# Designing a nanobody against a HEPN domain-containing protein

The target is a HEPN domain-containing protein from Cytophagales.

Target sequence: MKPISELVWNRAVETLDDATANLQDERYLVAVNRSYYAVFYALTVLLYEKEHLNTKSHSGAHAKFRELYIKTGEFQKKASTWLDKVWELRQAGDYDFDEHITGEEAEQAVESARLFIKATANYFEK

Starting nanobody, numbered sequentially along its chain: QVQLQESGGGLVQAGGSLRLSCKASGITVSRALMTWYRQAPGKERELVALILPDGVPLTVDSVKGRFTISRDNVQNTVYLEMNNLKPEDTAVYYCNAIDIGLSLEYWGQGTQVTVSS

The predicted pose of the binder on its target:
């Protein structure tokens, strides 16, 4: 793993721990926010390790992840579902000041982030 | 279109200080992975420091305690404060941004830092 990837990976793991702690404290919006960043950092590592971020392409990160890791069989298709859930809940929490994140939604975000981080850790044999 | 413009490089004596700036347009620095790299003559480009979207700074061991990365979200600018400069810090310094939402990586043109003994 490249030096920058190691640094970002360590932050992904720590950020997931933060998400879990905030869920336990019933700080649901924060838990969703931390889940998003944990997945964001893990996804950054995955895309950077295959050197497909240095393009002029406007393809989304999810499409690139499916192309490079799902279609190749390196990740199971359900990993896209975990990404989609975290992104969906982050949008609901960040862009509407009247939006309330339920405890169940926060639990789903944290669990999806945990599963994605676990799959990524297994991919890198960590 | 995304542009990263570095500034603040120059010639400085050993022990001196410089502050590099990376002004971004077309990308929001608080939503990207912002990184400083450097490349000395005849060497590969190497990581120096990065700042995560949530504001957490990370610095490589070789410059830890001497260099500090920071960010101004209002000015959409990332900084590298460089203190106690050494001749070994002589390099072209590059700003880098990774936009995960677009799967795109951007590079600035670089700014020269020269540290004389």
């Amino acid at each position: 793993m490249k030096p920058i990837s190691e640094l970002v990976w360590n932050r992904a793991v720590e950020t997931l721990d933060d998400a879990t702690a905030n869920l336990q404290d019933e700080r649901y919006l924060v838990a969703v926010n931390r889940s998003y960043y944990a997945v964001f950092y893990a996804l950054t590592v995955l895309l950077y390790e295959k050197e497909h971020l240095n393009t002029k392409s406007h393809s989304g990160a999810h499409a690139k992840f499916r192309e490079l890791y799902i279609k190749t069989g390196e990740f199971q298709k359900k990993a896209s579902t975990w990404l989609d859930k975290v992104w969906e809940l982050r949008q609901a929490g960040d862009y509407d000041f009247d939006e309330h994140i339920t405890g169940e939604e926060a639990e789903q975000a944290v669990e999806s982030a945990r599963l994605f981080i676990k799959a990524t850790a297994n991919y890198f044999e960590k | 279109q995304v542009q990263l413009q570095e500034s603040g490089g120059g010639l400085v004596q050993a022990g001196g200080s410089l502050r590099l700036s990376c002004k971004a347009s077309g990308i929001t620095v608080s939503r990207a992975l912002m990184t400083w790299y450097r490349q000395a003559p005849g060497k590969e480009r190497e990581l120096v420091a990065l700042i995560l979207p949530d504001g957490v700074p990370l610095t490589v061991d070789s410059v830890k305690g001497r260099f500090t990365i920071s960010r101004d979200n209002v000015q959409n600018t990332v900084y590298l404060e460089m203190n106690n400069l050494k001749p070994e810090d002589t390099a072209v310094y590059y700003c880098n941004a990774i936009d995960i939402g677009l799967s795109l990586e951007y590079w600035g043109q670089g700014t020269q830092v020269t540290v004389s003994s």

All structures and binding changes here are a computational model's predictions, not measurements.

## The CDR2 loop

What does the replacement L52E do to the nanobody?

Prediction: It ranks far worse than the starting design, which remains the parent sequence. Binder L52 rests against target R11 and Y41, and with glutamate there the model finds no reliable binding arrangement. Although an acid could pair with arginine, this spot appears to need leucine's nonpolar packing.

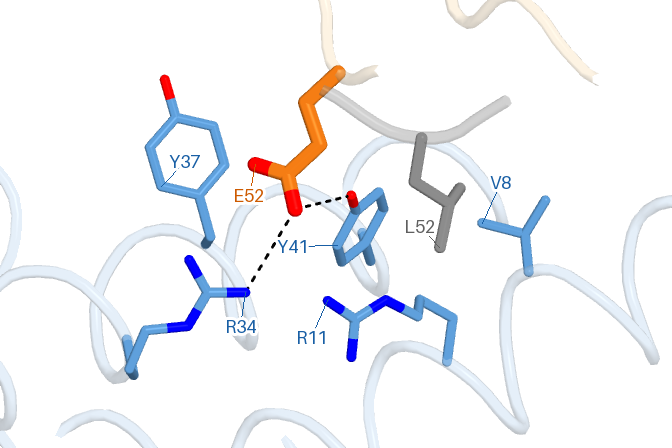
L52E near target R11, R34 and Y41, with the old side chain gray, the new one orange and target residues blue. Dashes in these pictures mark polar contacts in a single prediction; the text counts only contacts that most of the models share.

How do P53G and D54K in CDR2 fare alongside L102F in CDR3?

Prediction: The variant is a much poorer predicted binder and cannot be placed with confidence. In the parent sequence, P53 leans on target Y41, while D54 forms a salt bridge with target R34 and a hydrogen bond to Y41. Binder L102 only grazes the target. A lysine facing R34 could be repelled, and glycine may loosen the loop, but the trial cannot separate these effects.

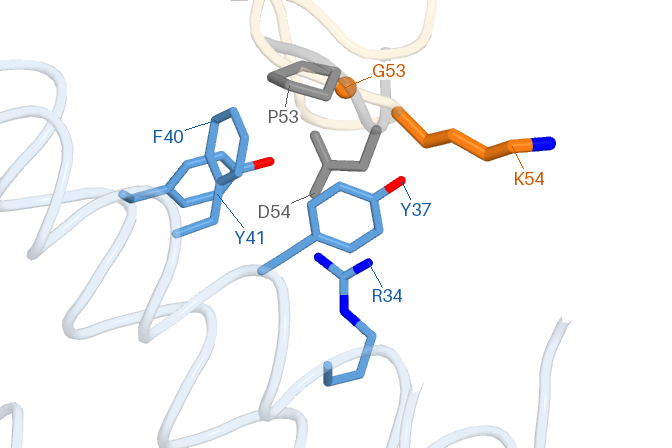
D54K and P53G overlaid on the parent's pose, near target R34, Y37, F40 and Y41.

What happens with L52R?

Prediction: This also ranks far worse, with no dependable docking to replace leucine's contacts with target R11 and Y41. Repulsion from R11 may contribute, but since both charges do badly here, lost hydrophobic fit is the likelier shared cause.

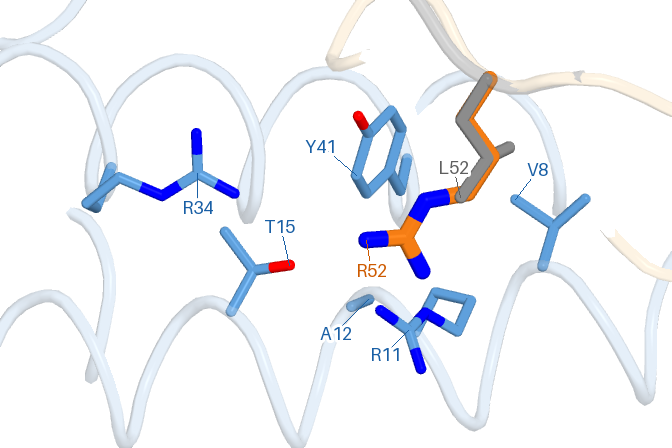
L52R overlaid on the parent's pose, near target V8, R11, R34 and Y41.

What about R31S in CDR1, combined with L52I and D54S?

Prediction: The combination ranks much worse, and its placement is uncertain. Binder R31 has no lasting target contact, so suspicion falls on CDR2. Serine cannot reproduce the salt bridge to target R34, and isoleucine, branched nearer the backbone than leucine, may fit differently against target R11 and Y41.

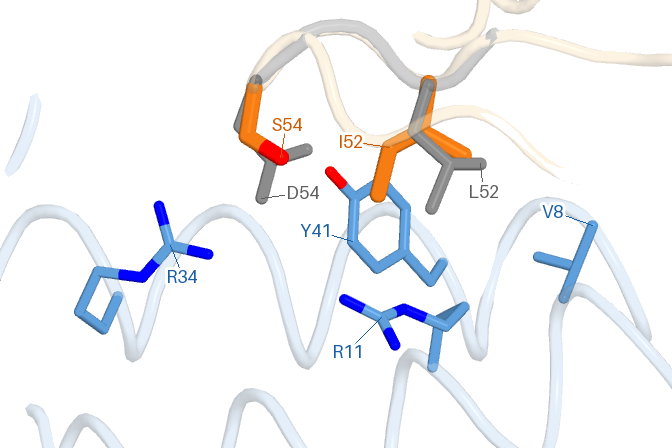
D54S and L52I superimposed on the parent's pose, with target V8, R11, R34 and Y41.

## The CDR1 and CDR3 loops

How does L33I in CDR1 affect the design?

Prediction: It ranks better and becomes the parent sequence. Leucine only brushes target I4, V8 and T44, whereas isoleucine settles against V8 and T44. Its different branching seems to suit this helical surface, even though binder T35 loses its contact with target I4 and binder G101 loses a backbone hydrogen bond to target A61.

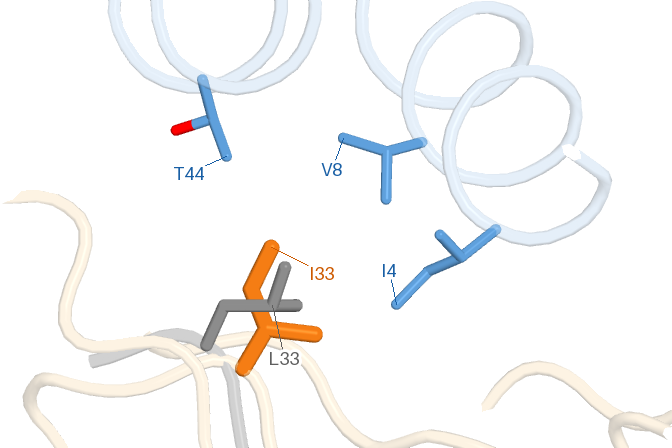
L33I beside target I4, V8 and T44.

What comes of S103V in CDR3?

Prediction: The ranking is essentially unchanged, so the parent sequence stays. The serine's backbone hydrogen-bonds to that of target N54, while valine instead lies against target L53, G60 and K64. The added packing may roughly offset the missing bond.

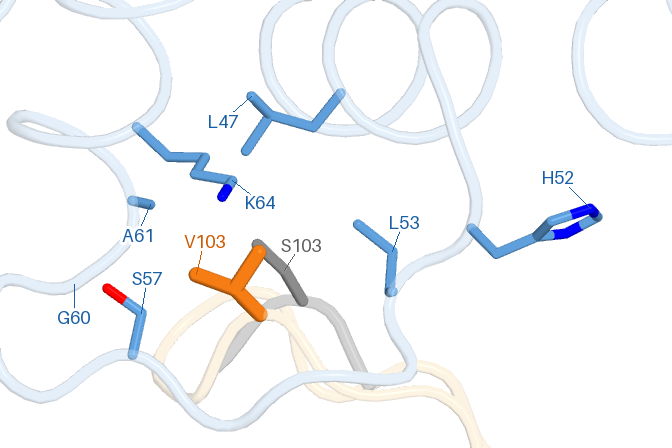
S103V among target L53, G60, A61 and K64.

## The CDR2 and CDR3 contact patches

Where do D54R, I100F and L102I leave the nanobody?

Prediction: They make it a far poorer predicted binder, with no trustworthy bound structure. Binder D54 pairs with target R34 and contacts target Y37 and Y41, so arginine would bring like charges together. Phenylalanine may also crowd the spot where binder I100 meets target F40 and T44. Binder L102 has no stable contact to lose. No single replacement can be blamed.

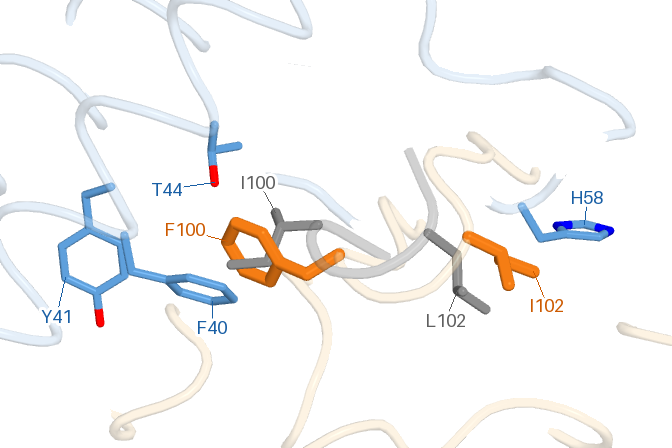
I100F and L102I overlaid on the parent's pose, near target F40, Y41, T44 and H58.

What if CDR2 takes L52M, D54T and L58R together?

Prediction: The design ranks far worse, and the model cannot settle on how it binds. Threonine lacks the charge that pairs with target R34, methionine changes the shape presented to target R11 and Y41, and arginine puts a charge where binder L58 touches the nonpolar target L7. Any of these could contribute.

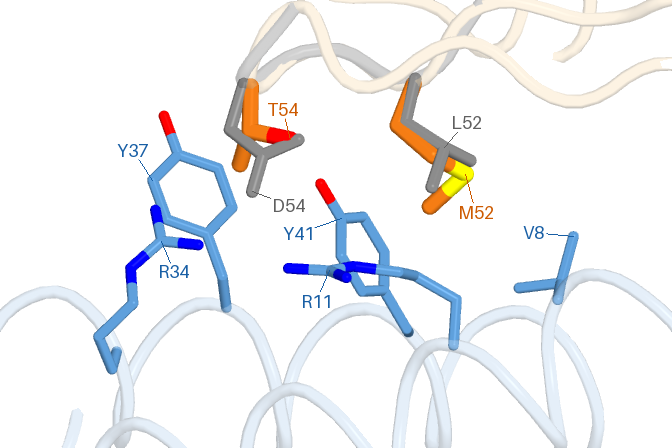
D54T and L52M superimposed on the parent's pose, with target R11, R34, Y37 and Y41.

How does CDR3 respond to I98E, G101N and L104H?

Prediction: A much poorer predicted binder results, with no reliable placement. Binder I98 rests on target Y48, while G101 skims target S59 to A61 and L104 skims target L53 to T55. Burying glutamate against the tyrosine ring is plausibly costly, though the other replacements may share responsibility.

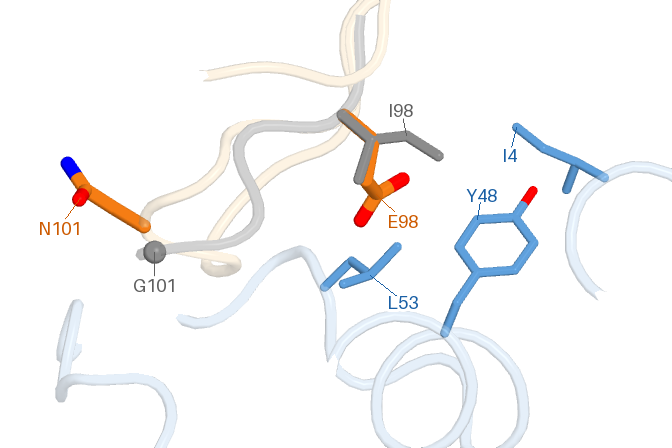
I98E and G101N overlaid on the parent's pose, near target I4, Y48 and L53.

What is the effect of E105T, farther along CDR3?

Prediction: It ranks about level with the parent sequence and is not kept. Glutamate makes only glancing contact with target Y48 and L53, whereas threonine sits against L53 and N54. Binder I100 also gains contact with target L53, and binder S103 hydrogen-bonds to the backbone of target S59. The contacts do not explain why these additions bring no advantage.

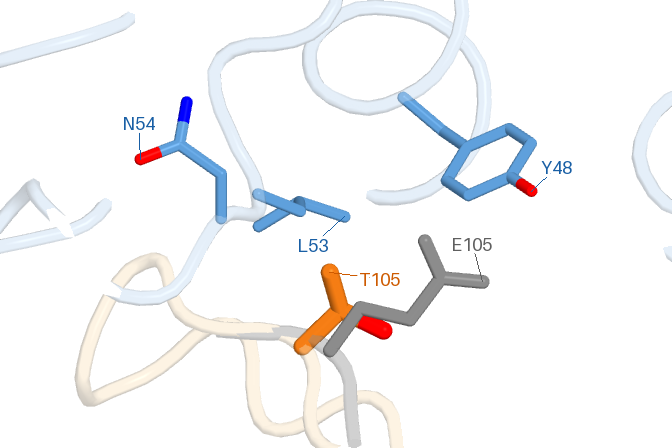
E105T beside target Y48, L53 and N54.

How does a trial of P53T, D54Y and L58F turn out?

Prediction: It ranks far worse, leaving the binding arrangement unresolved. In the parent sequence, P53 lies against target F40 and Y41, D54 pairs with target R34, and L58 meets target L7. Added bulk or the loss of proline's rigidity could matter. Every variant lacking D54 fares badly, which points to its salt bridge, but each carries other replacements too.

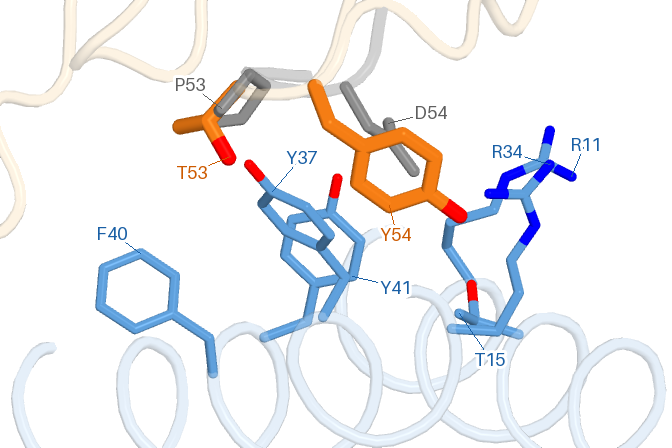
D54Y and P53T near target R34, Y37, F40 and Y41.

What follows from V56Y in CDR2 with I100V and S103V in CDR3?

Prediction: This is a better predicted binder, and all three replacements enter the parent sequence. Binder Y56 keeps valine's contact with target R11, the smaller V100 still reaches target F40 and T44, and V103 trades a backbone bond with target N54 for packing against L53 and K64. An aromatic ring can offer arginine a broad surface, which may help. S103V alone made little difference, but the source of the gain is not isolated.

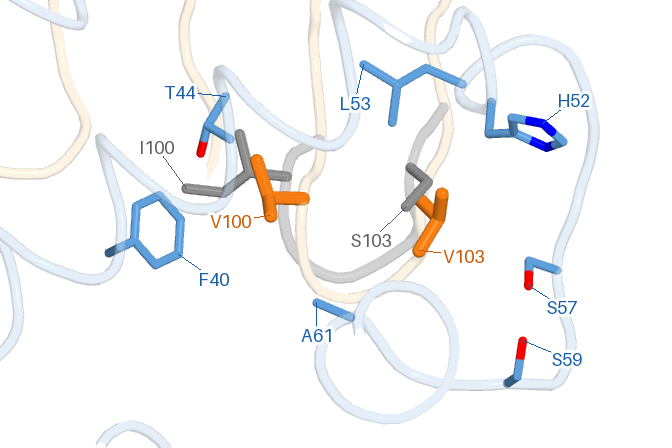
S103V and I100V with target F40, T44, L53 and A61.

## The core and rim of the interface

What do A32V in CDR1 and I98L and G101L in CDR3 do together?

Prediction: The variant ranks better and becomes the parent sequence. Where glycine hardly reaches the target, binder L101 nestles against target F40 and W87 and forms a backbone hydrogen bond with A61. Binder L98 keeps the contacts with target Y48 and L53, and position 32 still has no steady partner. Elsewhere, binder V103 gains target A61 and binder I33 loses target V8. Covering the aromatic patch is a plausible source of the gain, though G101L is not tested alone.

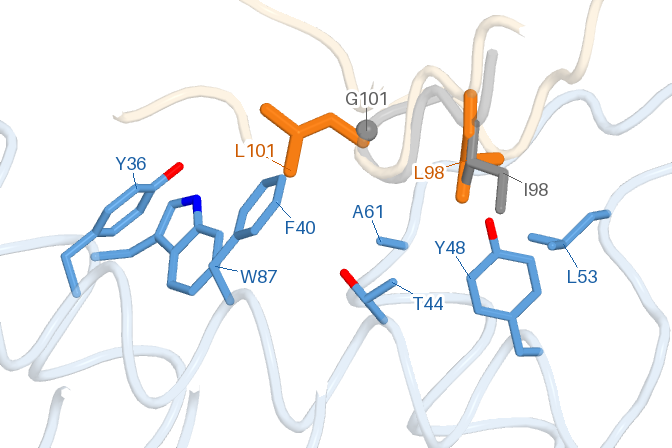
I98L and G101L among target F40, Y48, L53, A61 and W87.

How does Y56K compare with the parent sequence?

Prediction: It ranks far worse. Lysine still lies against target R11, but now places a positive charge beside it. Repulsion probably outweighs the contacts gained elsewhere, including a salt bridge from binder D54 to R11. That reading fits the tolerance for uncharged valine and tyrosine here.

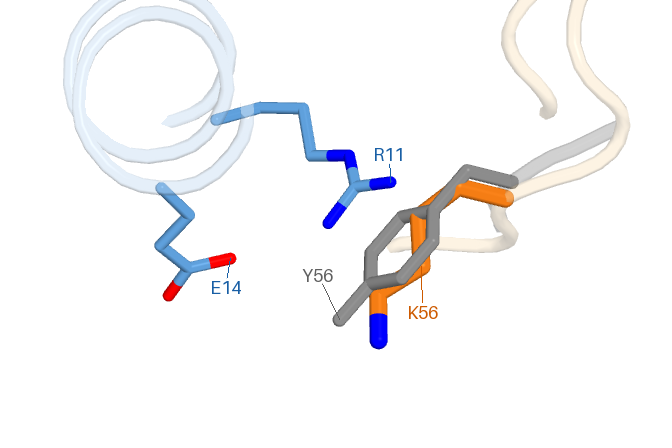
Y56K beside target R11 and E14.

What happens when R31E in CDR1 accompanies L102A in CDR3?

Prediction: The pair yields a better predicted binder and is carried forward. Binder position 31 has no persistent target contact before or after, and alanine gives up leucine's faint touch on target S59. The contacts do not account for this improvement.

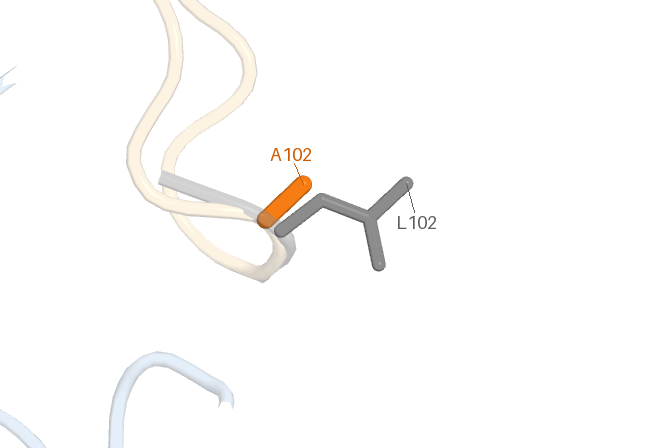
L102A, with no target residue close enough to be drawn.

What is the result of Y56T, L98I and V103A?

Prediction: The variant ranks worse, so the parent sequence stands. Binder T56 keeps contact with target R11 and adds a hydrogen bond to it, and binder L50 gains target I4. However, binder I98 retains target Y48 without L53, and A103 keeps the backbone bond to target N54 but no longer covers L53 or A61. Thinner hydrophobic packing may explain the decline, as might the loss of the tyrosine ring.

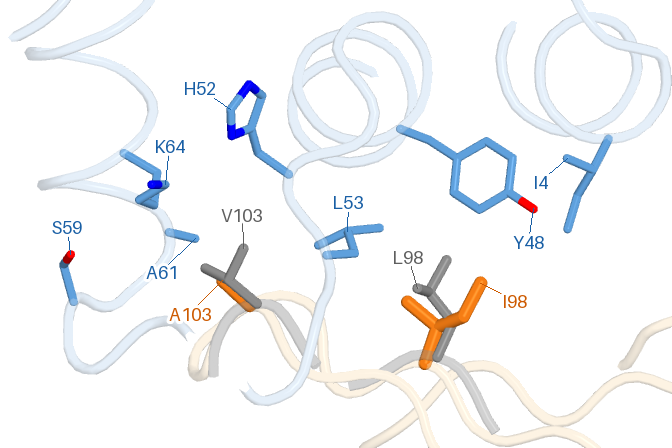
V103A and L98I near target Y48, L53, A61 and K64.

## The interface as a whole

The best design carries R31E, A32V, L33I, V56Y, I98L, I100V, G101L, L102A and S103V. It ranks far better than the starting nanobody, and its interface is predicted with confidence.

Final sequence: QVQLQESGGGLVQAGGSLRLSCKASGITVSEVIMTWYRQAPGKERELVALILPDGYPLTVDSVKGRFTISRDNVQNTVYLEMNNLKPEDTAVYYCNALDVLAVLEYWGQGTQVTVSS

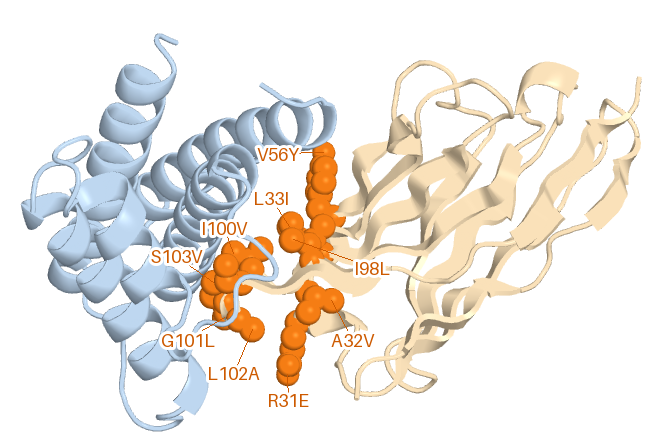
The final complex, with the target pale blue, the binder pale orange and side chains that differ from the start as orange spheres.

In CDR2, the predictions favor leucine at 52 against target R11 and Y41, and aspartate at 54 to pair with target R34 and hydrogen-bond to Y41. Binder P53 and L58 supply nonpolar contacts with target F40 and L7, respectively. Position 56 suits an uncharged side chain, such as tyrosine, beside target R11.

Elsewhere they favor medium-sized aliphatic side chains: binder I33 on target T44, L98 on target Y48 and L53, V100 on target F40 and T44, L101 on target F40 and W87, and V103 on target L53 and A61. Framework L47 covers target P3 and I4, while the CDR3 backbone hydrogen-bonds to target A61 and N54. The CDR3 preferences rest largely on combined replacements.

The predictions weigh most clearly against either charge at binder position 52 and a positive charge at 56. With less certainty, they also disfavor removing D54, charging positions 58 or 98, placing a bulky ring at 100, or trimming the side chains that cover target L53.